# Designing a minibinder for Synechocystis ssl0461

The surface this binder covers on ssl0461, an uncharacterized Synechocystis protein, combines helices bearing leucines and aromatic rings with loops rich in acidic residues. The binder is a helical miniprotein of 81 residues.

Target sequence: MSCRRLSTSGVLSMSVQNLSKQDVAALTAEDVAQLAQRLENDDYTDAFEGLRDWHLLRAIAFQREDLAEPYLYLLDNETYDEA

Starting binder: PSLRERLRARQEQLLEAFRRLIEERGYDPELVEEFRNILVRGEGSPYAFAERLARRYPEIREEARLYAEFAAYLMTRLRRQ

Predicted complex (target, then binder):
């Protein structure tokens, strides 16, 4: 029971700040294609895995836009980014 | 189940998790309905909501951010469906 609580240490481990530029720099176009396919199909047992992959694609789009360009439709948040 | 049905189920899971957080903390129950309107109907920004939530209840700032990220993710994916 205690290990199923969503609001505890799991929140801290999902921090985008855990991503480094080196981790993104090591990714290949094939890695990004596989990432995008998982997102497309919601190919996850745990919803946190989906959010983690989505955050990773956002990081790739920021640091290596050319690798993410074919998949930017997965990140389109117009209505949600009240800017 | 179809992709849309799976994403709808995750949406309901997110709503239930948020409702439980609000109930356990004794916060304003109207926050649950506001979050539902944003998540399901796109009636506002989940990020703006999380900022207001974090200002009102600073002790859940990180949780509020996580809920906003999940909401943005699901709203984006369901819009494509």

All structures and outcomes here are computed predictions, not measurements. Each candidate is built from and compared with the best design so far, called the reference. Edits are always to the binder.

1. This candidate has arginine in place of Glu51, aspartate in place of Glu69, leucine in place of Phe70 and valine in place of Ala72. Next to the starting reference, it is predicted to bind better. Leu70 keeps the ring's contacts with target Ala47, Phe48 and Leu51, while Val72 reaches target Tyr80 as well as Trp54. Asp69 trades a salt bridge to target Arg58 for contact with Leu51, and binder position 51 has no steady partner either way. The pose shifts, and all four edits carry forward with the credit undivided.

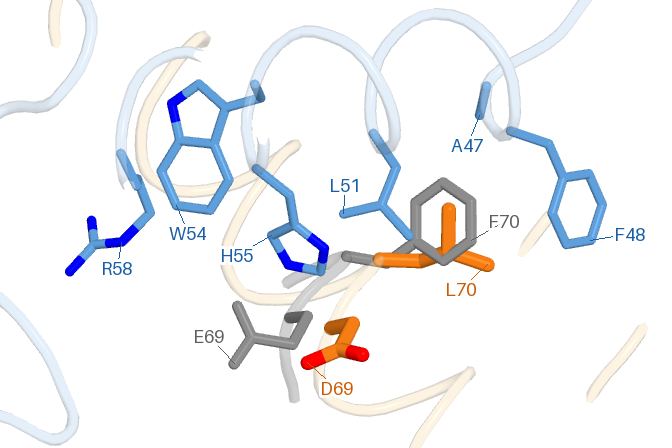
Leucine in place of Phe70 and aspartate in place of Glu69 near target Ala47, Phe48, Leu51, His55 and Arg58, with old side chains gray, new ones orange and target residues blue. These views use one predicted model apiece and draw its polar contacts as dashes; the discussion ignores those that don't recur across predictions.

2. The binder carrying lysine in place of Arg6 shows a predicted gain in affinity over the reference. On the first helix, arginine forms a salt bridge with target Asp42 and a hydrogen bond to the Asn41 backbone. Lysine bonds to both backbones and rests against Asp42, so its slimmer tip may fit this loop better. The edit stays.

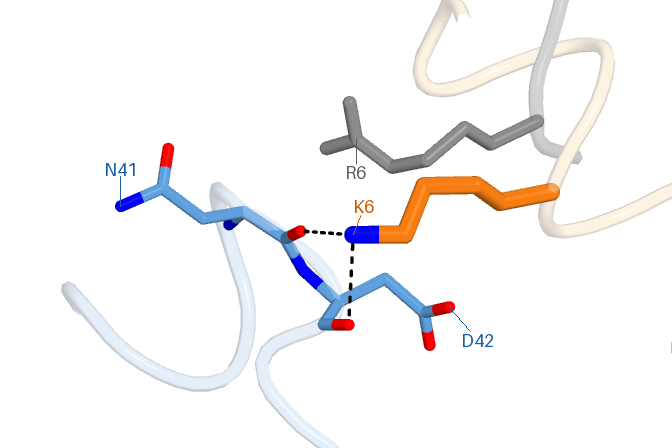
Lysine in place of Arg6, with target Asn41 and Asp42.

3. Introduce alanine in place of Val72 and what you get is a decline in modelled binding. This fourth-helix position still touches target Trp54 but loses Tyr80, and the pose shifts. Valine's extra methyl groups probably fill space beside these rings, and the reference keeps it.

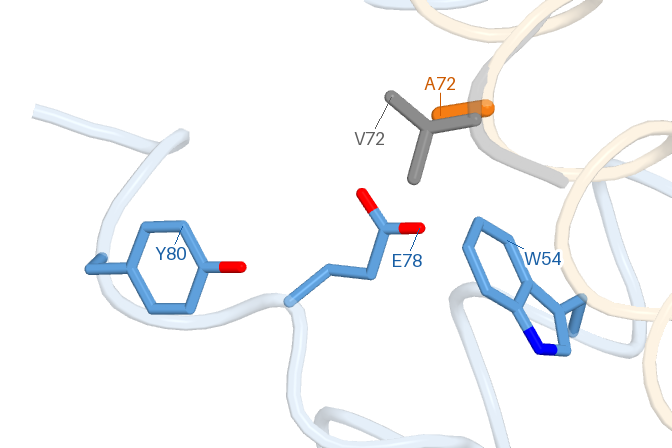
Alanine in place of Val72, with target Trp54, Glu78 and Tyr80.

4. Given histidine in place of Arg10 and lysine in place of Tyr47, the binder is expected to bind better. His10 hydrogen-bonds to target Asp42 and stays against Asp46 and Ala47, giving up arginine's salt bridge and its bond to the Tyr44 backbone. On the third helix, Lys47 exchanges contact with target Tyr80 for a salt bridge to Asp81, a natural match for that acidic tail. Both edits join the reference.

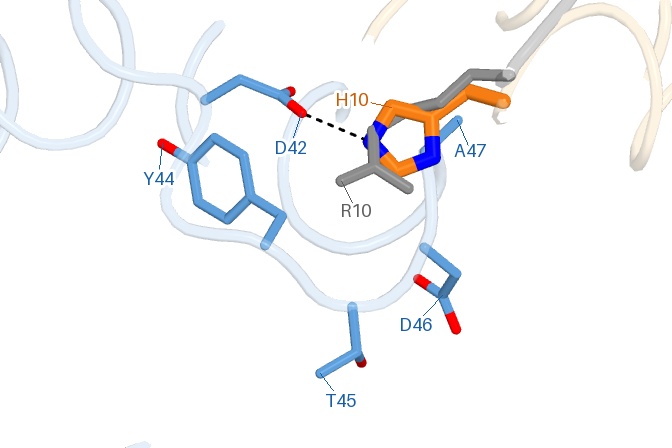
Histidine in place of Arg10, with target Asp42, Tyr44, Asp46 and Ala47.

5. With arginine in place of His10, the computed verdict is a large impairment. Arginine regains its salt bridge to target Asp42 and its bond to the Tyr44 backbone, but binder Tyr73 loses target Leu39 and binder Leu74 loses target Ala47. Its broad tip may disturb neighboring packing. This lone reversal shows that histidine matters to the prediction, and His10 stays.

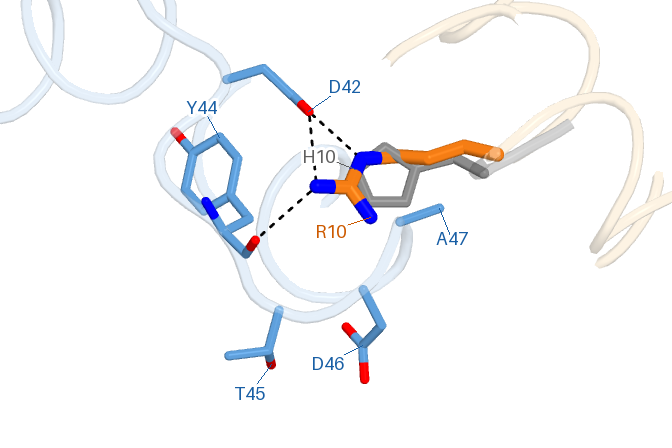
Arginine in place of His10, with target Asp42, Tyr44, Asp46 and Ala47.

6. I'd call alanine in place of Lys47 plus tryptophan in place of Thr76 about neutral for predicted binding. The salt bridge from position 47 to target Asp81 disappears. In a shifted pose, tryptophan extends beyond threonine's partner, target Trp54, to the stretch from Leu74 to Asn77. Gains and losses may cancel, and the reference is unchanged.

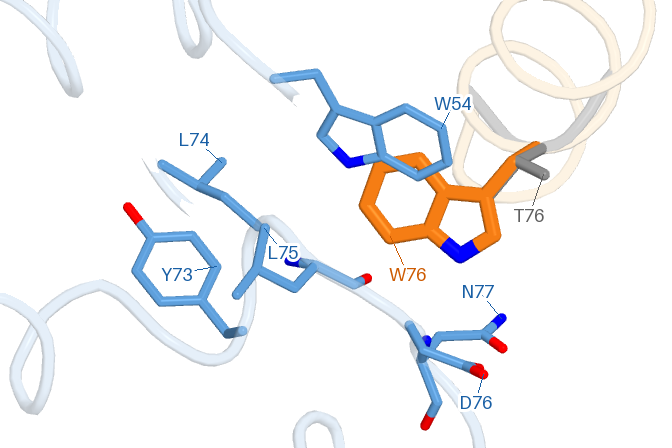
Tryptophan in place of Thr76 near target Trp54, Leu75 and Asn77, with the old binder laid onto the new pose.

7. Next to the reference, the candidate with arginine in place of His10 and isoleucine in place of Thr76 is predicted to bind far worse. Arginine again pairs with target Asp42, while position 76 leaves target Trp54 for Asn77 and Tyr80 as the pose moves. Arginine alone is already costly, so isoleucine's share is unclear. Neither is kept.

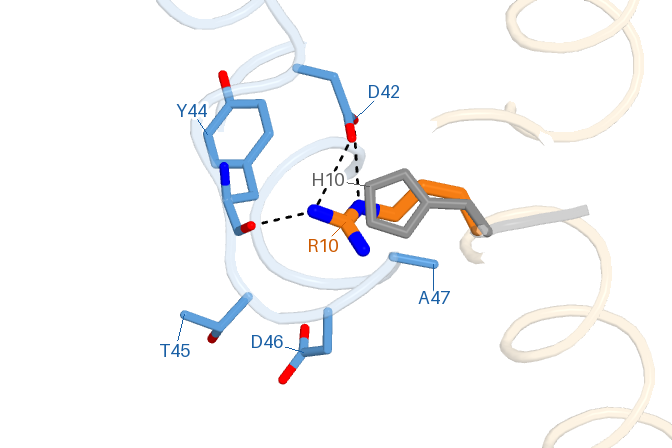
Arginine in place of His10, with target Asp42, Tyr44 and Ala47.

8. The binder carrying arginine in place of His10, glutamate in place of Gln13, tyrosine in place of Lys47 and isoleucine in place of Thr76 shows a large loss of computed affinity. Arg10 bonds to the backbone of target Tyr44 and Thr45, and Glu13, like glutamine, only grazes that loop. Tyr47 lies along the target's tail without a salt bridge, while Ile76 adds target Asp76 and Tyr80. Arginine is again a plausible cause, and the set is dropped.

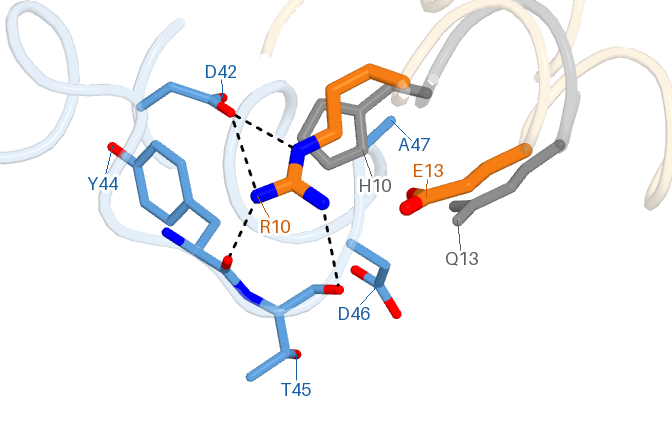
Arginine in place of His10 and glutamate in place of Gln13, with target Asp42, Tyr44, Thr45 and Asp46.

9. Introduce asparagine in place of Leu3 and isoleucine in place of Arg77, and you get a steep decline in predicted binding. Leucine's contacts with target Glu40, Asn41 and Asp42 vanish, and isoleucine's side chain cannot replace arginine's hydrogen bond to the target Leu39 backbone. The pose shifts, perhaps because neighboring anchors go together. The reference stands.

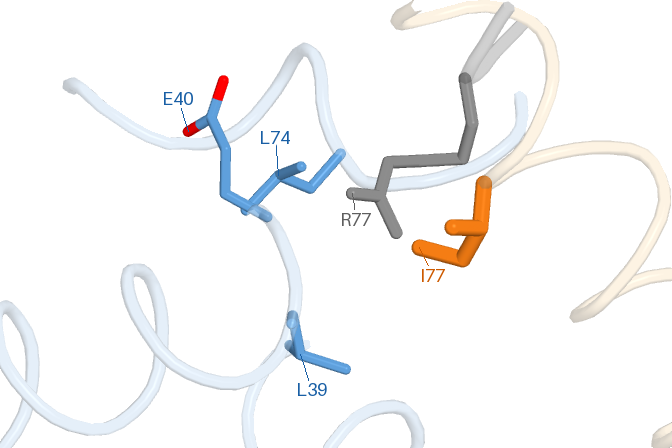
Isoleucine in place of Arg77, with target Leu39, Glu40 and Leu74.

10. Given arginine in place of each of Leu3, Lys6 and Lys47, plus lysine in place of Arg77, the binder is expected to bind far worse. The old residues hold target Leu39 through Asp42, along with Asp81. The candidate cannot be placed reliably on the target, so there are no new contacts to explain the loss. It is set aside.

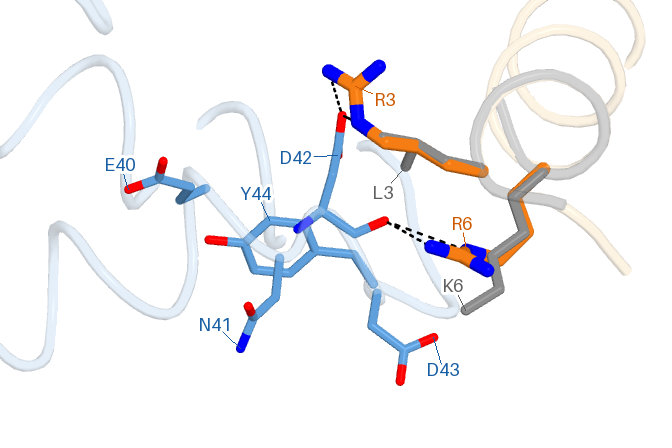
Arginine in place of both Lys6 and Leu3 near target Glu40, Asn41 and Asp42, with the old binder laid onto the new pose.

11. With methionine in place of Asp69 and phenylalanine in place of Tyr73, the modelled verdict is impairment. Methionine keeps target Leu51 and adds His55. Phenylalanine retains tyrosine's contacts with target Leu39, Gly50, Leu51 and Trp54. A charge and a hydroxyl are gone, but the contacts don't explain the decline. Neither edit is adopted.

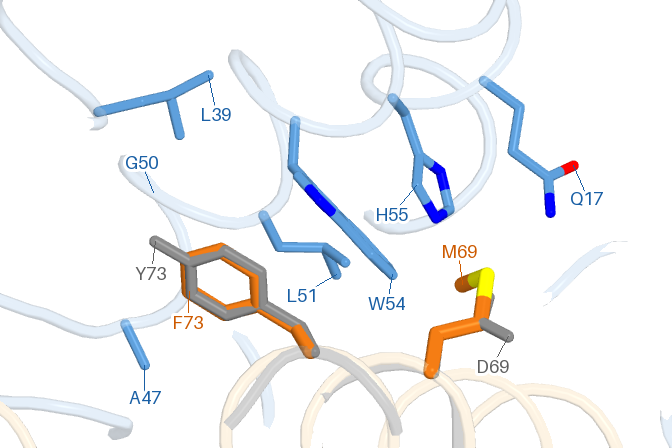
Phenylalanine in place of Tyr73 and methionine in place of Asp69 near target Leu39, Leu51, Trp54 and His55, with the old binder overlaid.

12. I'd call threonine in place of His10 plus glutamine in place of Arg51 a heavy loser for predicted binding. No trustworthy pose emerges. In the reference, His10 bonds to target Asp42 while Arg51 merely brushes target Ala83, so losing histidine seems the likelier cause, though it isn't isolated here. Both edits are discarded.

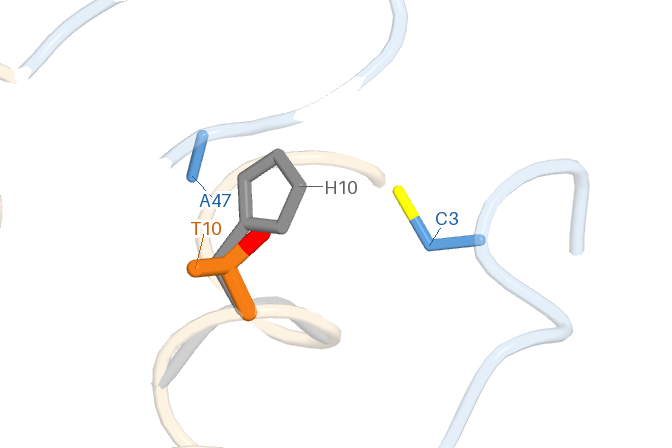
Threonine in place of His10 near target Cys3 and Ala47, with the old binder overlaid.

13. Next to the reference, the candidate with histidine in place of Lys6 is predicted to bind far worse. Histidine hydrogen-bonds to target Asp42 but gives up the Asn41 backbone. The pose shifts, separating binder Val72 from target Trp54 and binder Tyr73 from target Leu39. The ring may be too short for a site where arginine is too broad, so lysine remains.

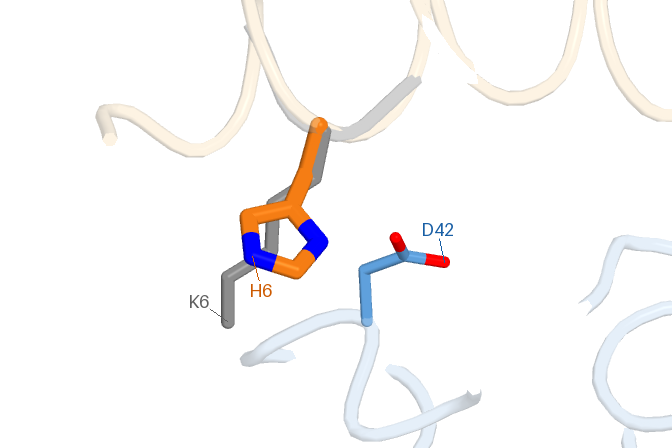
Histidine in place of Lys6 near target Asp42, with the old binder overlaid.

14. The binder carrying glutamate in place of Gln13 and phenylalanine in place of Leu70 shows a sharp loss of computed affinity. Position 13 stays marginal, while Phe70 adds target Leu6, Val11 and Phe48 to leucine's partners, Ala47 and Leu51. The pose moves and binder His10 loses target Asp46. The larger ring may seat the helix less well, though glutamate could contribute. Neither carries forward.

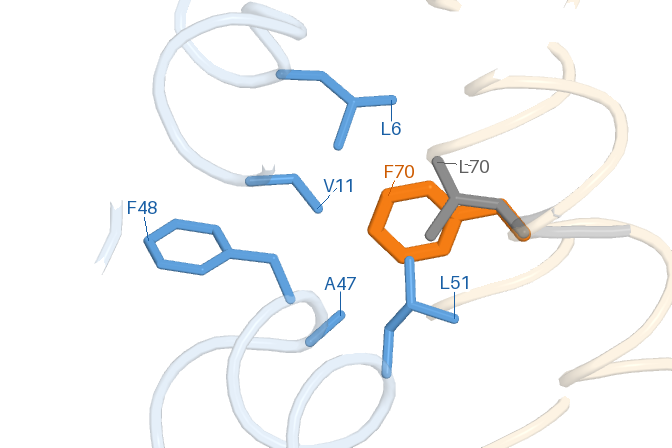
Phenylalanine in place of Leu70 near target Leu6, Val11, Ala47, Phe48 and Leu51, with the old binder overlaid.

15. Introduce isoleucine in place of Pro46 and proline in place of Arg80, and modelled binding declines. Ile46 meets target Tyr80 more fully, and its backbone bonds to Asp81. Pro80, however, loses the salt bridge to target Asp76 and may unsettle the end of its helix, possibly outweighing that gain. The reference holds.

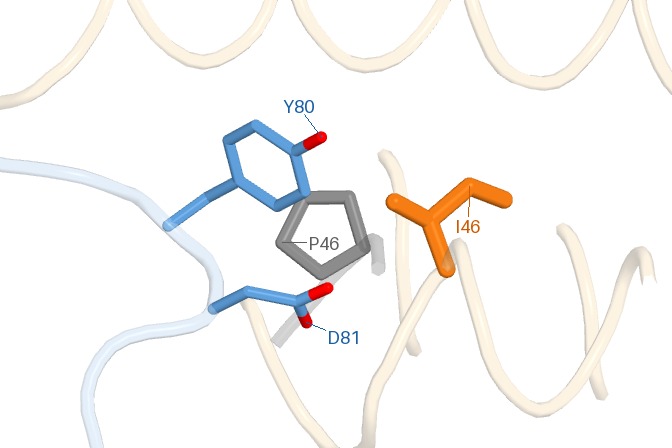
Isoleucine in place of Pro46, with target Tyr80 and Asp81.

16. Given lysine in place of His10 and valine in place of Arg79, the binder is expected to bind about as well as before. Val79 still touches target Tyr80 but loses the hydrogen bond. Lys10 engages target Asp42 and the Tyr44 backbone much as arginine does, suggesting that arginine's trouble is shape rather than charge. The reference is retained.

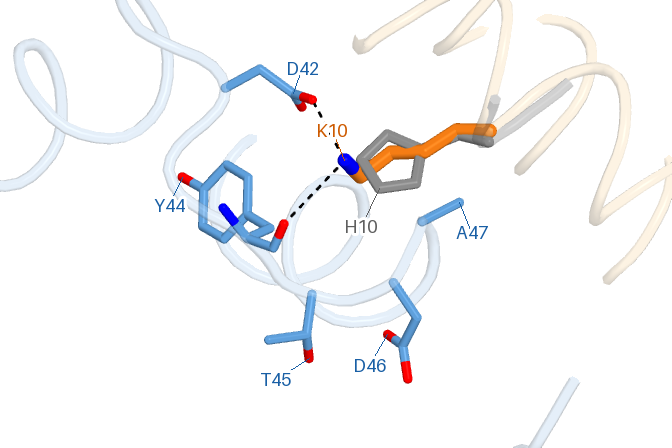
Lysine in place of His10, with target Asp42, Tyr44, Asp46 and Ala47.

17. With methionine in place of Pro46, phenylalanine in place of Leu70, leucine in place of Thr76 and phenylalanine in place of Arg80, the predicted verdict is severe impairment. Met46 and Phe80 find no steady partner, and the salt bridge to target Asp76 goes. In the shifted pose, Phe70 only matches leucine's contacts, while Leu76 leaves target Trp54 for Asn77. No single edit can be blamed, and none is kept.

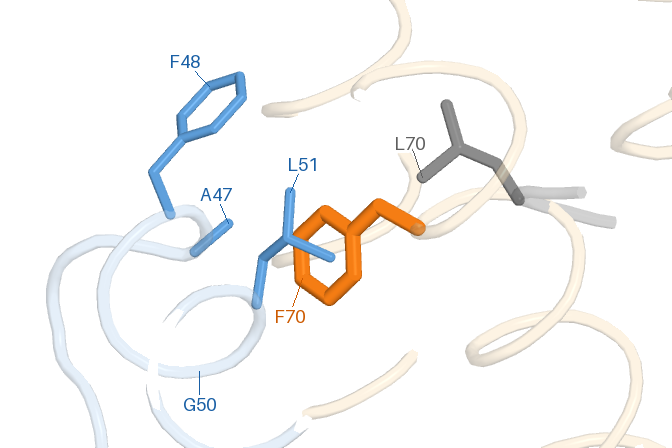
Phenylalanine in place of Leu70, with target Ala47, Phe48, Gly50 and Leu51.

The best design is candidate 4, which differs from the start by Lys6, His10, Lys47, Arg51, Asp69, Leu70 and Val72. It is predicted to bind far better than the starting binder, with moderate confidence in the modelled interface.

Final binder: PSLREKLRAHQEQLLEAFRRLIEERGYDPELVEEFRNILVRGEGSPKAFARRLARRYPEIREEARLYADLAVYLMTRLRRQ

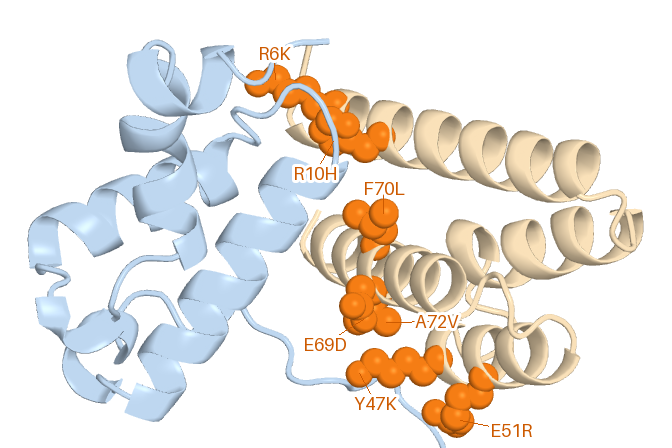
The whole final complex, with the target pale blue, the binder pale orange and side chains that differ from the start as orange spheres.

At the target's Asp42 loop, the predictions favor lysine at binder position 6 and histidine at 10, both supported by single edits, with Leu3 alongside. Lysine at 10 appears tolerable. They disfavor arginine at 6 and especially at 10, despite its salt bridges, and also histidine at 6.

Against target Ala47, Leu51 and Trp54, they favor moderately sized hydrophobic side chains on the binder: Val72 over alanine and, less certainly, Leu70 over phenylalanine, beside the ring of Tyr73. Around the edge, grouped edits suggest keeping binder Lys47 for target Asp81, binder Arg77 for the target Leu39 backbone and binder Arg80 for target Asp76. Avoid trading these polar anchors for hydrophobic residues, since no candidate that does so improves predicted binding.